Designing an antibody Fv against ArsD

The starting design is an antibody Fv that sits across two patches of its target, ArsD, the arsenical resistance operon trans-acting repressor of Escherichia coli. All structures and binding effects described here are computed predictions, not measurements.

Target sequence: MKMLTVFDPAMCCSTGVCGSDVDQVLVNFSADVQWLKGRGVQIERYNLAHEPMSFVENEKAKAFLEASGAEGLPLLLLDGETVMAGRYPKRAELARWFGIPLEKVGLASTSCCGGKTSCC

Starting design: VH: EVQLVQSGAEVKKPGASVKVSCKASGYTFTSYAMHWVRQAPGQGLEWIGYISPSNGETTYRRKFQGRVTMTADTSTSTVYMELSSLRSEDTAVYYCARDTSSTYYPQGFAYWGQGTLVTVSS VL: DVQVTQSPSSLSASVGDRVTITCRSSQSDKLLRRLLSISWYLHKPGKAPQLLIYEASKRASGVPDRFSGSGSGTDFTLTISSLQPEDFATYYCQQDGIIPFTFGQGTKVEIK

In silico complex, binder last:
Amino acid sequence: MKMLTVFDPAMCCSTGVCGSDVDQVLVNFSADVQWLKGRGVQIERYNLAHEPMSFVENEKAKAFLEASGAEGLPLLLLDGETVMAGRYPKRAELARWFGIPLEKVGLASTSCCGGKTSCC
Amino acid sequence: EVQLVQSGAEVKKPGASVKVSCKASGYTFTSYAMHWVRQAPGQGLEWIGYISPSNGETTYRRKFQGRVTMTADTSTSTVYMELSSLRSEDTAVYYCARDTSSTYYPQGFAYWGQGTLVTVSS
Amino acid sequence: DVQVTQSPSSLSASVGDRVTITCRSSQSDKLLRRLLSISWYLHKPGKAPQLLIYEASKRASGVPDRFSGSGSGTDFTLTISSLQPEDFATYYCQQDGIIPFTFGQGTKVEIK
Repeated sequence: MKMLTVFDPAMCCSTGVCGSDVDQVLVNFSADVQWLKGRGVQIERYNLAHEPMSFVENEKAKAFLEASGAEGLPLLLLDGETVMAGRYPKRAELARWFGIPLEKVGLASTSCCGGKTSCC
Repeated sequence: EVQLVQSGAEVKKPGASVKVSCKASGYTFTSYAMHWVRQAPGQGLEWIGYISPSNGETTYRRKFQGRVTMTADTSTSTVYMELSSLRSEDTAVYYCARDTSSTYYPQGFAYWGQGTLVTVSS
Repeated sequence: DVQVTQSPSSLSASVGDRVTITCRSSQSDKLLRRLLSISWYLHKPGKAPQLLIYEASKRASGVPDRFSGSGSGTDFTLTISSLQPEDFATYYCQQDGIIPFTFGQGTKVEIK
């Protein structure tokens, strides 16, 4: 099973979901992380303010910070290889990375006739 | 207007506990972390830790781990800091201070409580 | 833990003087130095600290433009371009980019 490693910017708590005005992107990503963990995916997240040494000790994260600065975060590694930087993935992207069928995203229980424009 | 109003001065004996309150108004209480900072007589400022009121998540400076507990009561918009097993070196003015970001760590502490003097003496 | 050390511990100056206070970080790692965020505070007895500068050089809302901050890496400076009577106080720098957050020991500015 592939492992996802997430190098987060300096956030007020472990997920960035800390108050009523939280970024919806962070809320969605936190839910997607739980969804992946429920499927047995190994996921590690590091917060720059709390775990700065984890960034220095990872060669990809260190090189990324040297090149892009903290403003370039988040950085996501899949089995140690960079797959995304500067934003959080959507569920569909995570599904592709882990080989999870896209029908859950693309089909969403929508039938051809559900839209009422025409039956397929 | 953002206001942080703290409870009054306390006198305690060594080994006791103290609980200081910080009541917030003028902003959405659950949207910002609340930090605690103290100043012992003749000393500088010392950061103790913070609480995120929305989910109760806390982070404490290592020297206070095991002796400090921070809690938040969203119904009263009040944060509490309890320090146990008090020693004479815990004598200080204790401040609450609001984080400047709802998601990311601070760009300084722009809002402070008035301070609470805690005196630990035998 | 990242320590920050202020210099001088105290100074005496007259109204109108230019005052400079320095703050030095103990962070030796070049990468982690770039992550440091430095704030400056003014503190008078019996009052809460007042934020002057954040992110090393940005003035907080309502702070007069005689206050300026500069620096990067390990060395940071607060400058008061023309000292006013209300500026006598103790000044603190704070590292708030890496937990635990840490304050300098303070610089007491006294008016002659």

Residues are numbered sequentially along each chain, not by an antibody scheme. Heavy-chain loops CDR-H2 and CDR-H3 lie along the target's cysteine-bearing loop from P9 to S14 and also reach target A49 and H50. Light-chain L31, L32 and L35 cover target L48 and the helical surface from P52 to E66, while light-chain I99 forms a backbone hydrogen bond with target A49.

1. What do heavy-chain S31K, S54F and E57D do together? The serines only graze target V17 to D21, while E57 rests against target C13 and hydrogen-bonds to the S14 backbone. Predicted stability is about the same, so the starting design stays. K31 forms a salt bridge with target D21 and F54 covers target V17 to S20, but the shorter D57 loses its hydrogen bond. Gains and losses may cancel.

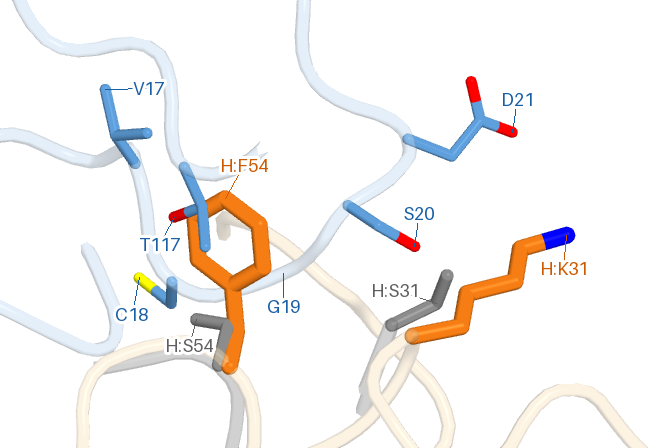
Heavy-chain S54F and S31K near target V17 to D21 and T117, with old side chains in gray, new ones in orange and target residues in blue. Dashes in these pictures mark polar contacts in a single prediction; the text counts only contacts that most of the models share.

2. How does heavy-chain Y105I fare? The tyrosine lies against target A10, C12 and A49 and shares a backbone hydrogen bond with A10. The prediction is that this mutation probably destabilizes the complex, and it is dropped. The mutant cannot be placed reliably on the target, so contacts offer no explanation.

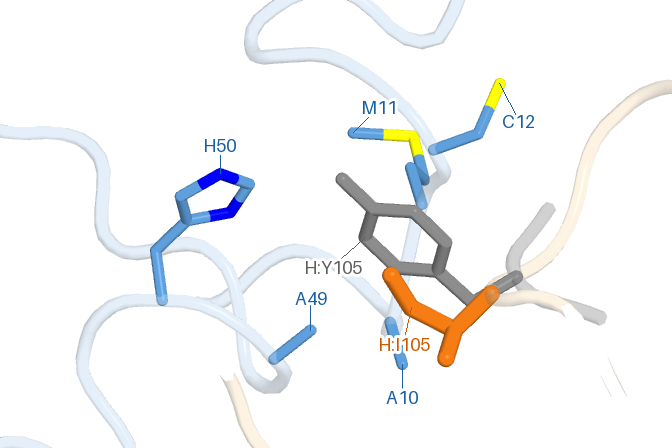
Heavy-chain Y105I near target A10 to C12, A49 and H50.

3. What about heavy-chain S102G, Y105M and P106Y? Y105 has the contacts just described, S102 skims target C12 and C18, and P106 has no consistent partner. The complex is predicted to be about as stable as before, and none is kept. M105 lies against target M11 and C12, while G102 and Y106 make only faint contact. Flexible, nonpolar methionine may replace enough of the ring's packing.

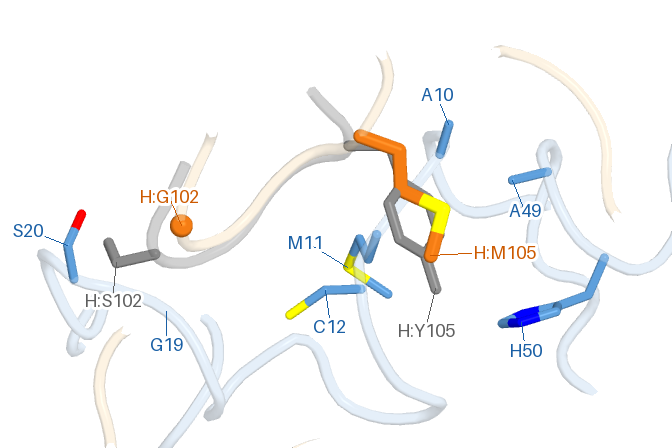
Heavy-chain Y105M and S102G near target A10 to C12, G19, S20, A49 and H50.

4. Does light-chain G97T matter? This CDR-L3 glycine only brushes target A49. The mutation is predicted to stabilize the complex, giving the best design so far. T97 itself stays at the fringe of target A10 and A49, but light-chain I98 now meets target P52 and light-chain L35 meets target A70. The benefit may be indirect, with threonine restricting a loop that glycine leaves flexible.

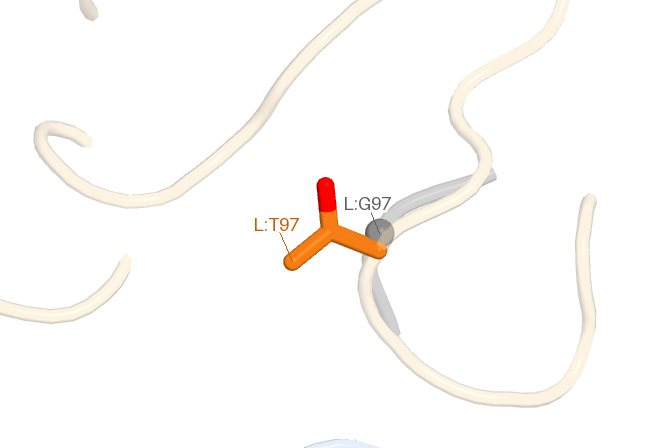
Light-chain G97T, with no target residue close enough to be drawn.

5. What happens when heavy-chain E57N accompanies Y105I? E57 contacts target C13 and S14, and Y105 now lies against target M11 and C12, hydrogen-bonding to the A10 and C12 backbones. The pair is predicted to destabilize the complex and is discarded. N57 loses the bond to S14, and I105 keeps the A10 bond but trades M11 and C12 for A10 and A49. A looser hold on this target loop may be responsible, though the two effects cannot be separated here.

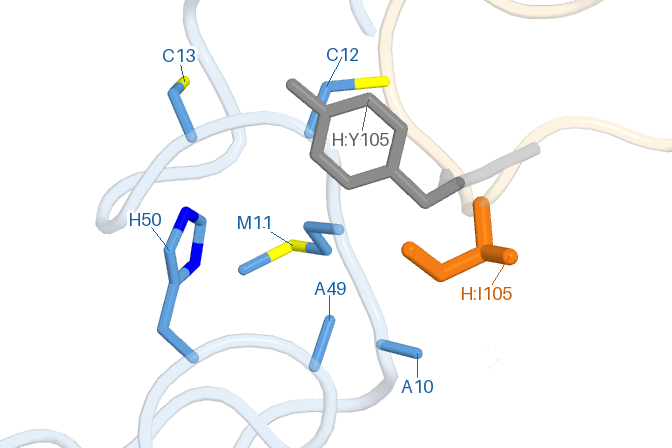
Heavy-chain Y105I beside target A10 to C13, A49 and H50.

6. What does heavy-chain S102V do? In the best design so far, this serine hydrogen-bonds to the backbone of target D21. Predicted stability hardly moves, and serine stays. Valine rests against D21 without the bond, suggesting that this polar contact is replaceable.

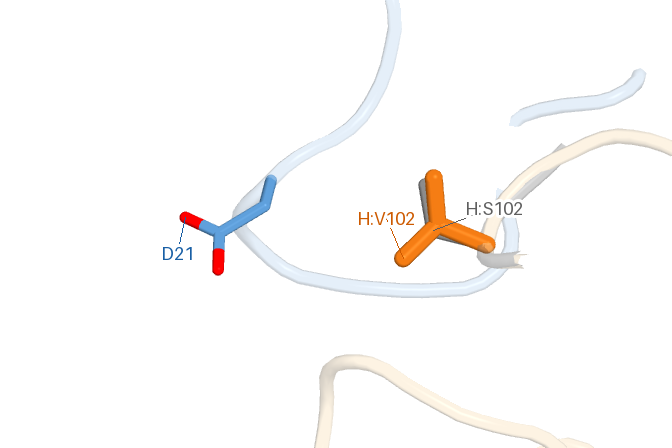
Heavy-chain S102V beside target D21.

7. How do heavy-chain S31K and Y50E compare? S31 hydrogen-bonds to target S20, while Y50 both touches and hydrogen-bonds to target C12 and H50. The predicted effect is neutral, and neither is retained. E50 nearly loses touch with both partners, whereas K31 reaches target V22 and makes a backbone bond with target G19. New contacts along that stretch may offset the missing ring.

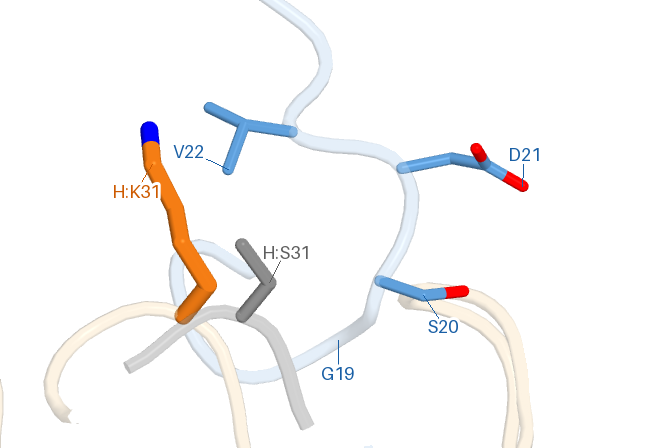
Heavy-chain S31K near target G19 to V22.

8. What follows from heavy-chain S31N and S52F? S31 bonds to target S20, and S52 lies at the edge of target C12, C13 and C18. Modelled stability stays level, so both serines remain. N31 hydrogen-bonds to the S20 backbone and F52 covers target C13, C18 and G19, while heavy-chain Y104 loses target P9. Extra contact with a presumably flexible loop may be worth little.

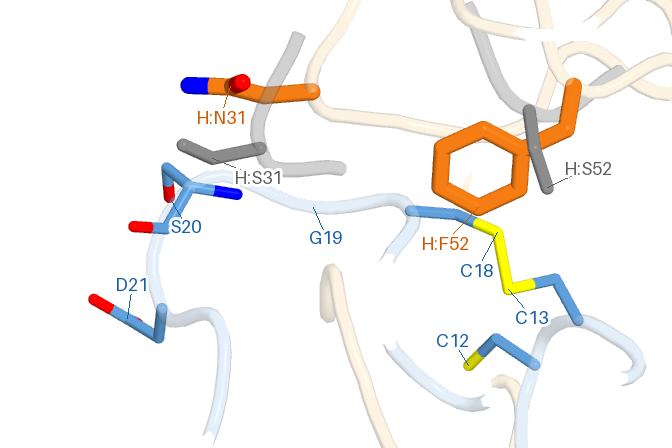
Heavy-chain S31N and S52F near target C12, C13 and C18 to D21.

9. What if heavy-chain S54G removes a side chain? The serine touches target G19 and hydrogen-bonds to the C18 and G19 backbones. No clear change in stability is predicted, and the mutation is left behind. Glycine bonds to C18 through its own backbone, which may make the hydroxyl dispensable.

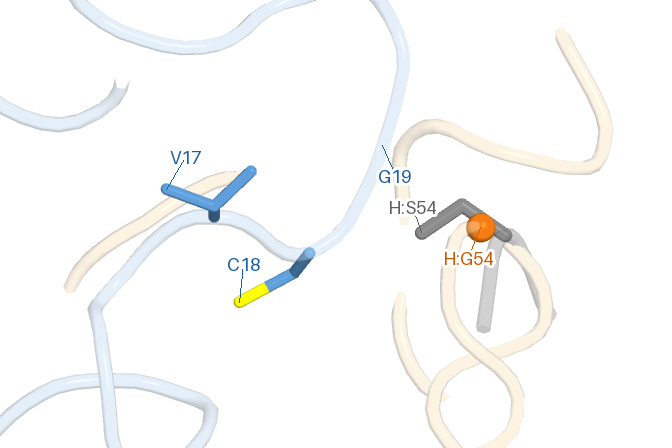
Heavy-chain S54G beside target V17, C18 and G19.

10. Does heavy-chain T59L change anything? The threonine sits against target H50. The mutant is predicted to match the best design so far and is not adopted. Leucine meets the same histidine, while heavy-chain Y50 loses its hydrogen bond to it. Either side chain seems able to supply the packing.

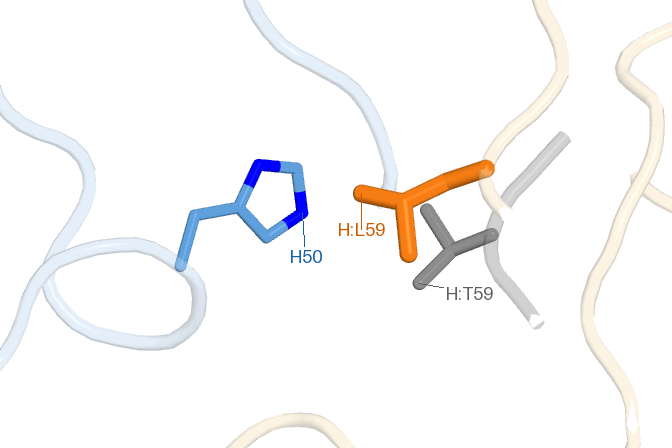
Heavy-chain T59L beside target H50.

11. What comes of heavy-chain S101P, T103R and Y105M, all in CDR-H3? S101 has no regular partner, T103 shares a backbone bond with target C12, and Y105 engages target A10 to C12. Together they are predicted to stabilize the complex, and all three carry forward. The Fv settles differently, with P101 against C12, R103 just reaching target D23, and M105 making no lasting contact. Proline may stiffen the loop in a favorable shape, but no single mutation can take the credit.

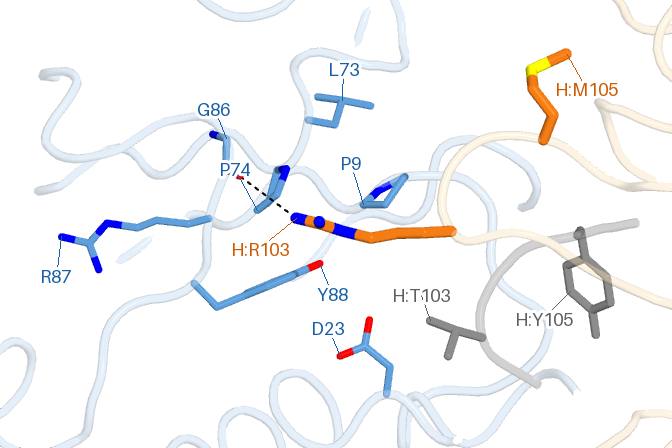
Heavy-chain Y105M and T103R, with the old binder laid onto the new pose, near target P9, D23, L73, P74 and G86 to Y88.

12. How does heavy-chain P106Y behave in this altered loop? The proline has no consistent contact with the target. Computed stability is essentially unchanged, so proline stays. Tyrosine reaches target A10 and T15, but the Fv moves and light-chain L35 loses target L48, possibly an even trade.

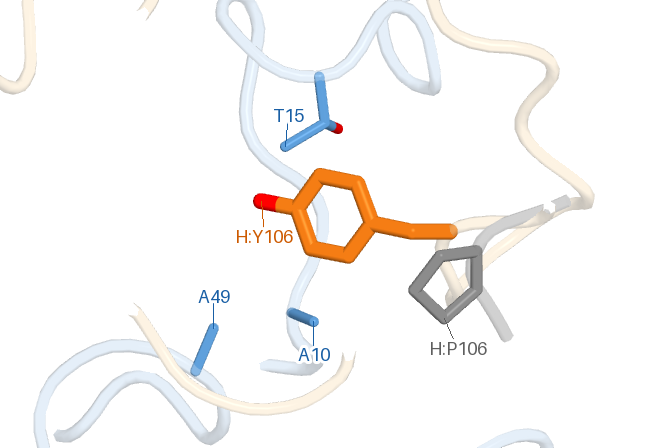
Heavy-chain P106Y, with the old binder laid onto the new pose, near target A10, T15 and A49.

13. What do heavy-chain T30I and Y104K do with light-chain D29W? T30 grazes target V17, Y104 lies against target E71, and D29 meets target V56. This combination is predicted to destabilize the complex and is dropped. In a changed pose, I30 remains peripheral, K104 hydrogen-bonds to the backbones of target E71, L73 and G86, and W29 covers target M53 and V56. These added contacts do not explain the result. Burying a charged lysine or fitting a bulky tryptophan could be costly, but neither is tested alone.

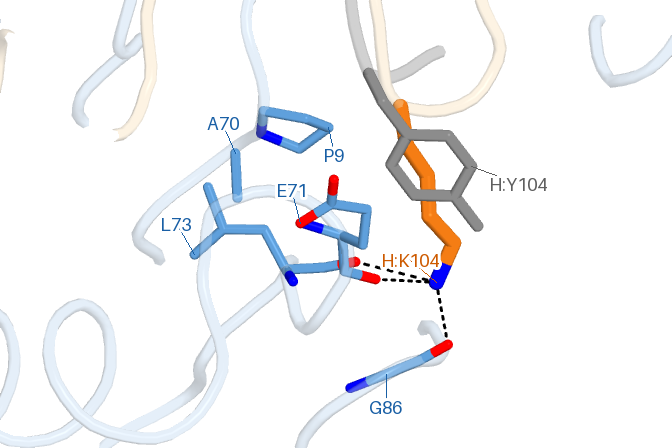
Heavy-chain Y104K near target P9, A70, E71, L73 and G86.

14. What about heavy-chain A33P and S54G with light-chain I99V? A33 skims target C12, S54 skims target C13 and V17, and I99 touches target H50 while bonding to the A49 backbone. Predicted stability is similar, and none is kept. As the Fv repositions, P33 meets C12, G54 stays marginal, and V99 loses H50 but retains the A49 bond. That backbone bond may matter more than side-chain length.

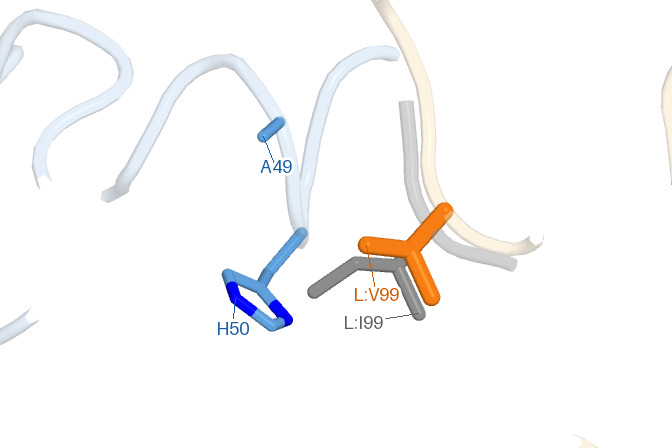
Light-chain I99V beside target A49 and H50.

15. How does the shorter side chain of light-chain L35V fit? The leucine rests against target L48. The mutation is predicted neither to stabilize nor to destabilize the complex appreciably, and leucine stays. With the Fv reseated, valine touches target L48, L65 and A70. This nonpolar patch appears to accept either aliphatic residue.

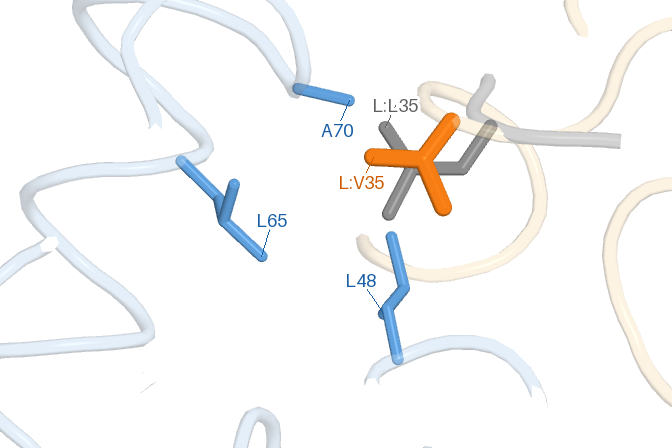
Light-chain L35V near target L48, L65 and A70.

16. What happens with heavy-chain S102G and light-chain I98F? S102 now has no regular target partner, and I98 lies against target P52. The pair is predicted to stabilize the complex and joins the best design so far. G102 makes no lasting contact, while F98 spans target L48 and P52. Broader coverage of this nonpolar surface by the ring is a plausible reason, although glycine could also help by changing the shape of CDR-H3.

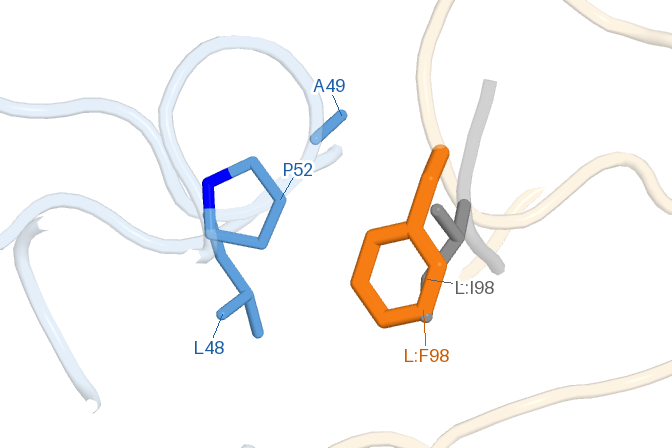
Light-chain I98F near target L48, A49 and P52.

17. Do heavy-chain S52V and Q107N with light-chain I99V make a difference? Neither heavy-chain residue consistently meets the target, while I99 touches target A49 and H50 and bonds to the A49 backbone. The prediction is about even, so the mutant is set aside. In a different pose, V52 meets target C12 and C13, N107 remains uninvolved, and V99 keeps H50 and the backbone bond. Heavy-chain Y104 loses target E71, perhaps offsetting the gains.

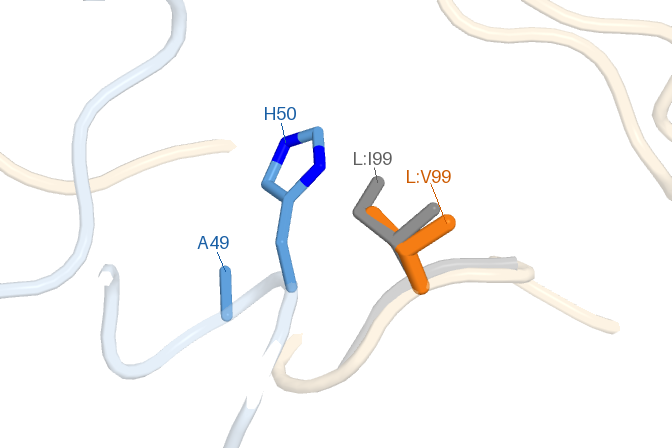
Light-chain I99V next to target A49 and H50.

18. What is the effect of heavy-chain E57H? The glutamate now only brushes target C13, S14 and C120. Little change in stability is predicted, and glutamate remains. The Fv moves, and the histidine makes only glancing contact with target H50. This position seems to contribute little in the present design.

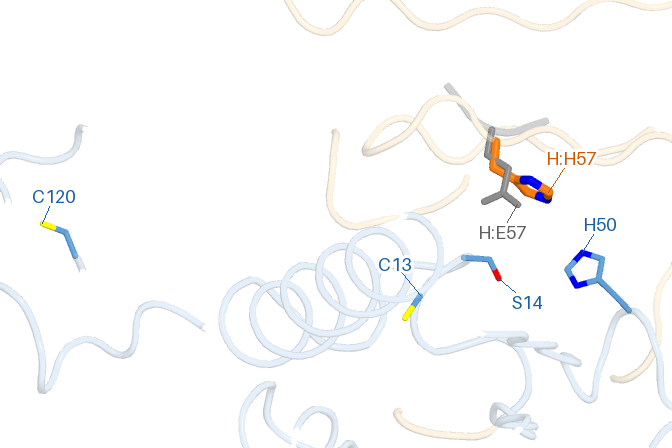
Heavy-chain E57H near target C13, S14, H50 and C120.

19. How does heavy-chain P106Y fare with G102 in the same loop? The proline still lacks a regular target partner. Predicted stability is about the same, and the mutation is not kept. Tyrosine lies against target M11 and C12 and hydrogen-bonds to their backbones. As in mutant 12, the pose changes, so the ring may rearrange the interface without adding to its stability.

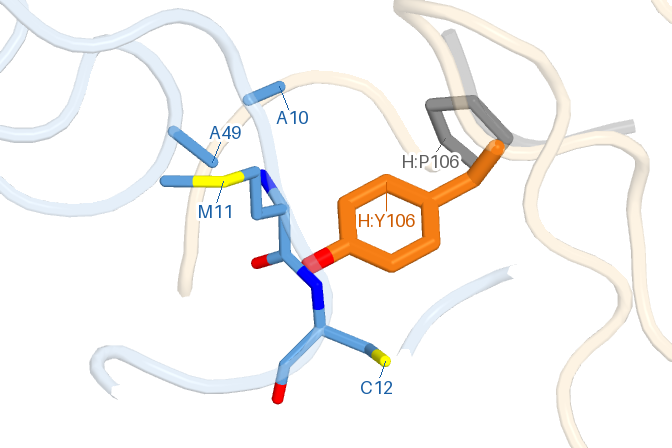
Heavy-chain P106Y near target A10 to C12 and A49.

The best design overall is mutant 16, which carries heavy-chain S101P, S102G, T103R and Y105M with light-chain G97T and I98F. Its complex is predicted to be far more stable than the starting one, with moderate confidence in the modelled interface.

Final design: VH: EVQLVQSGAEVKKPGASVKVSCKASGYTFTSYAMHWVRQAPGQGLEWIGYISPSNGETTYRRKFQGRVTMTADTSTSTVYMELSSLRSEDTAVYYCARDTPGRYMPQGFAYWGQGTLVTVSS VL: DVQVTQSPSSLSASVGDRVTITCRSSQSDKLLRRLLSISWYLHKPGKAPQLLIYEASKRASGVPDRFSGSGSGTDFTLTISSLQPEDFATYYCQQDTFIPFTFGQGTKVEIK

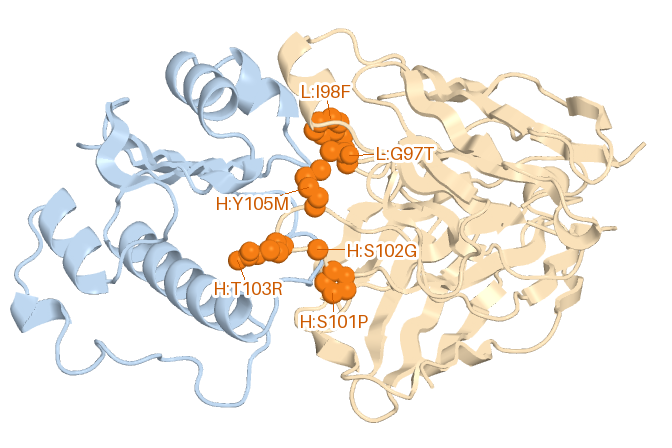
The whole final complex, with the target in pale blue, the binder in pale orange and side chains that differ from the start as orange spheres.

What does ArsD want from a binder? The predictions favor nonpolar coverage of target L48, P52, V56 and L65. Light-chain L31, L32, L35 and F98 supply most of it, with light-chain D29 also meeting V56. Light-chain I99 holds target A49 through a backbone hydrogen bond. Aliphatic side chains suit light-chain positions 35 and 99, where valine is tolerated, and an aromatic ring fits at 98.

Heavy-chain Y50 and T59 flank target H50, though mutants that replace either hold level. Heavy-chain Y104 lays its ring against target P9 and E71, and heavy-chain N55 touches target S118. The predictions also favor mutations that may act through loop shape: threonine at light-chain 97, and the CDR-H3 combination of P101, G102, R103 and M105, whose individual contributions are unresolved.

They disfavor isoleucine at heavy-chain 105, tentatively alone and more clearly with heavy-chain E57N, as well as the combination of heavy-chain T30I and Y104K with light-chain D29W. Larger side chains along target V17 to D21 bring no predicted advantage, so added contact there should not be taken as added stability.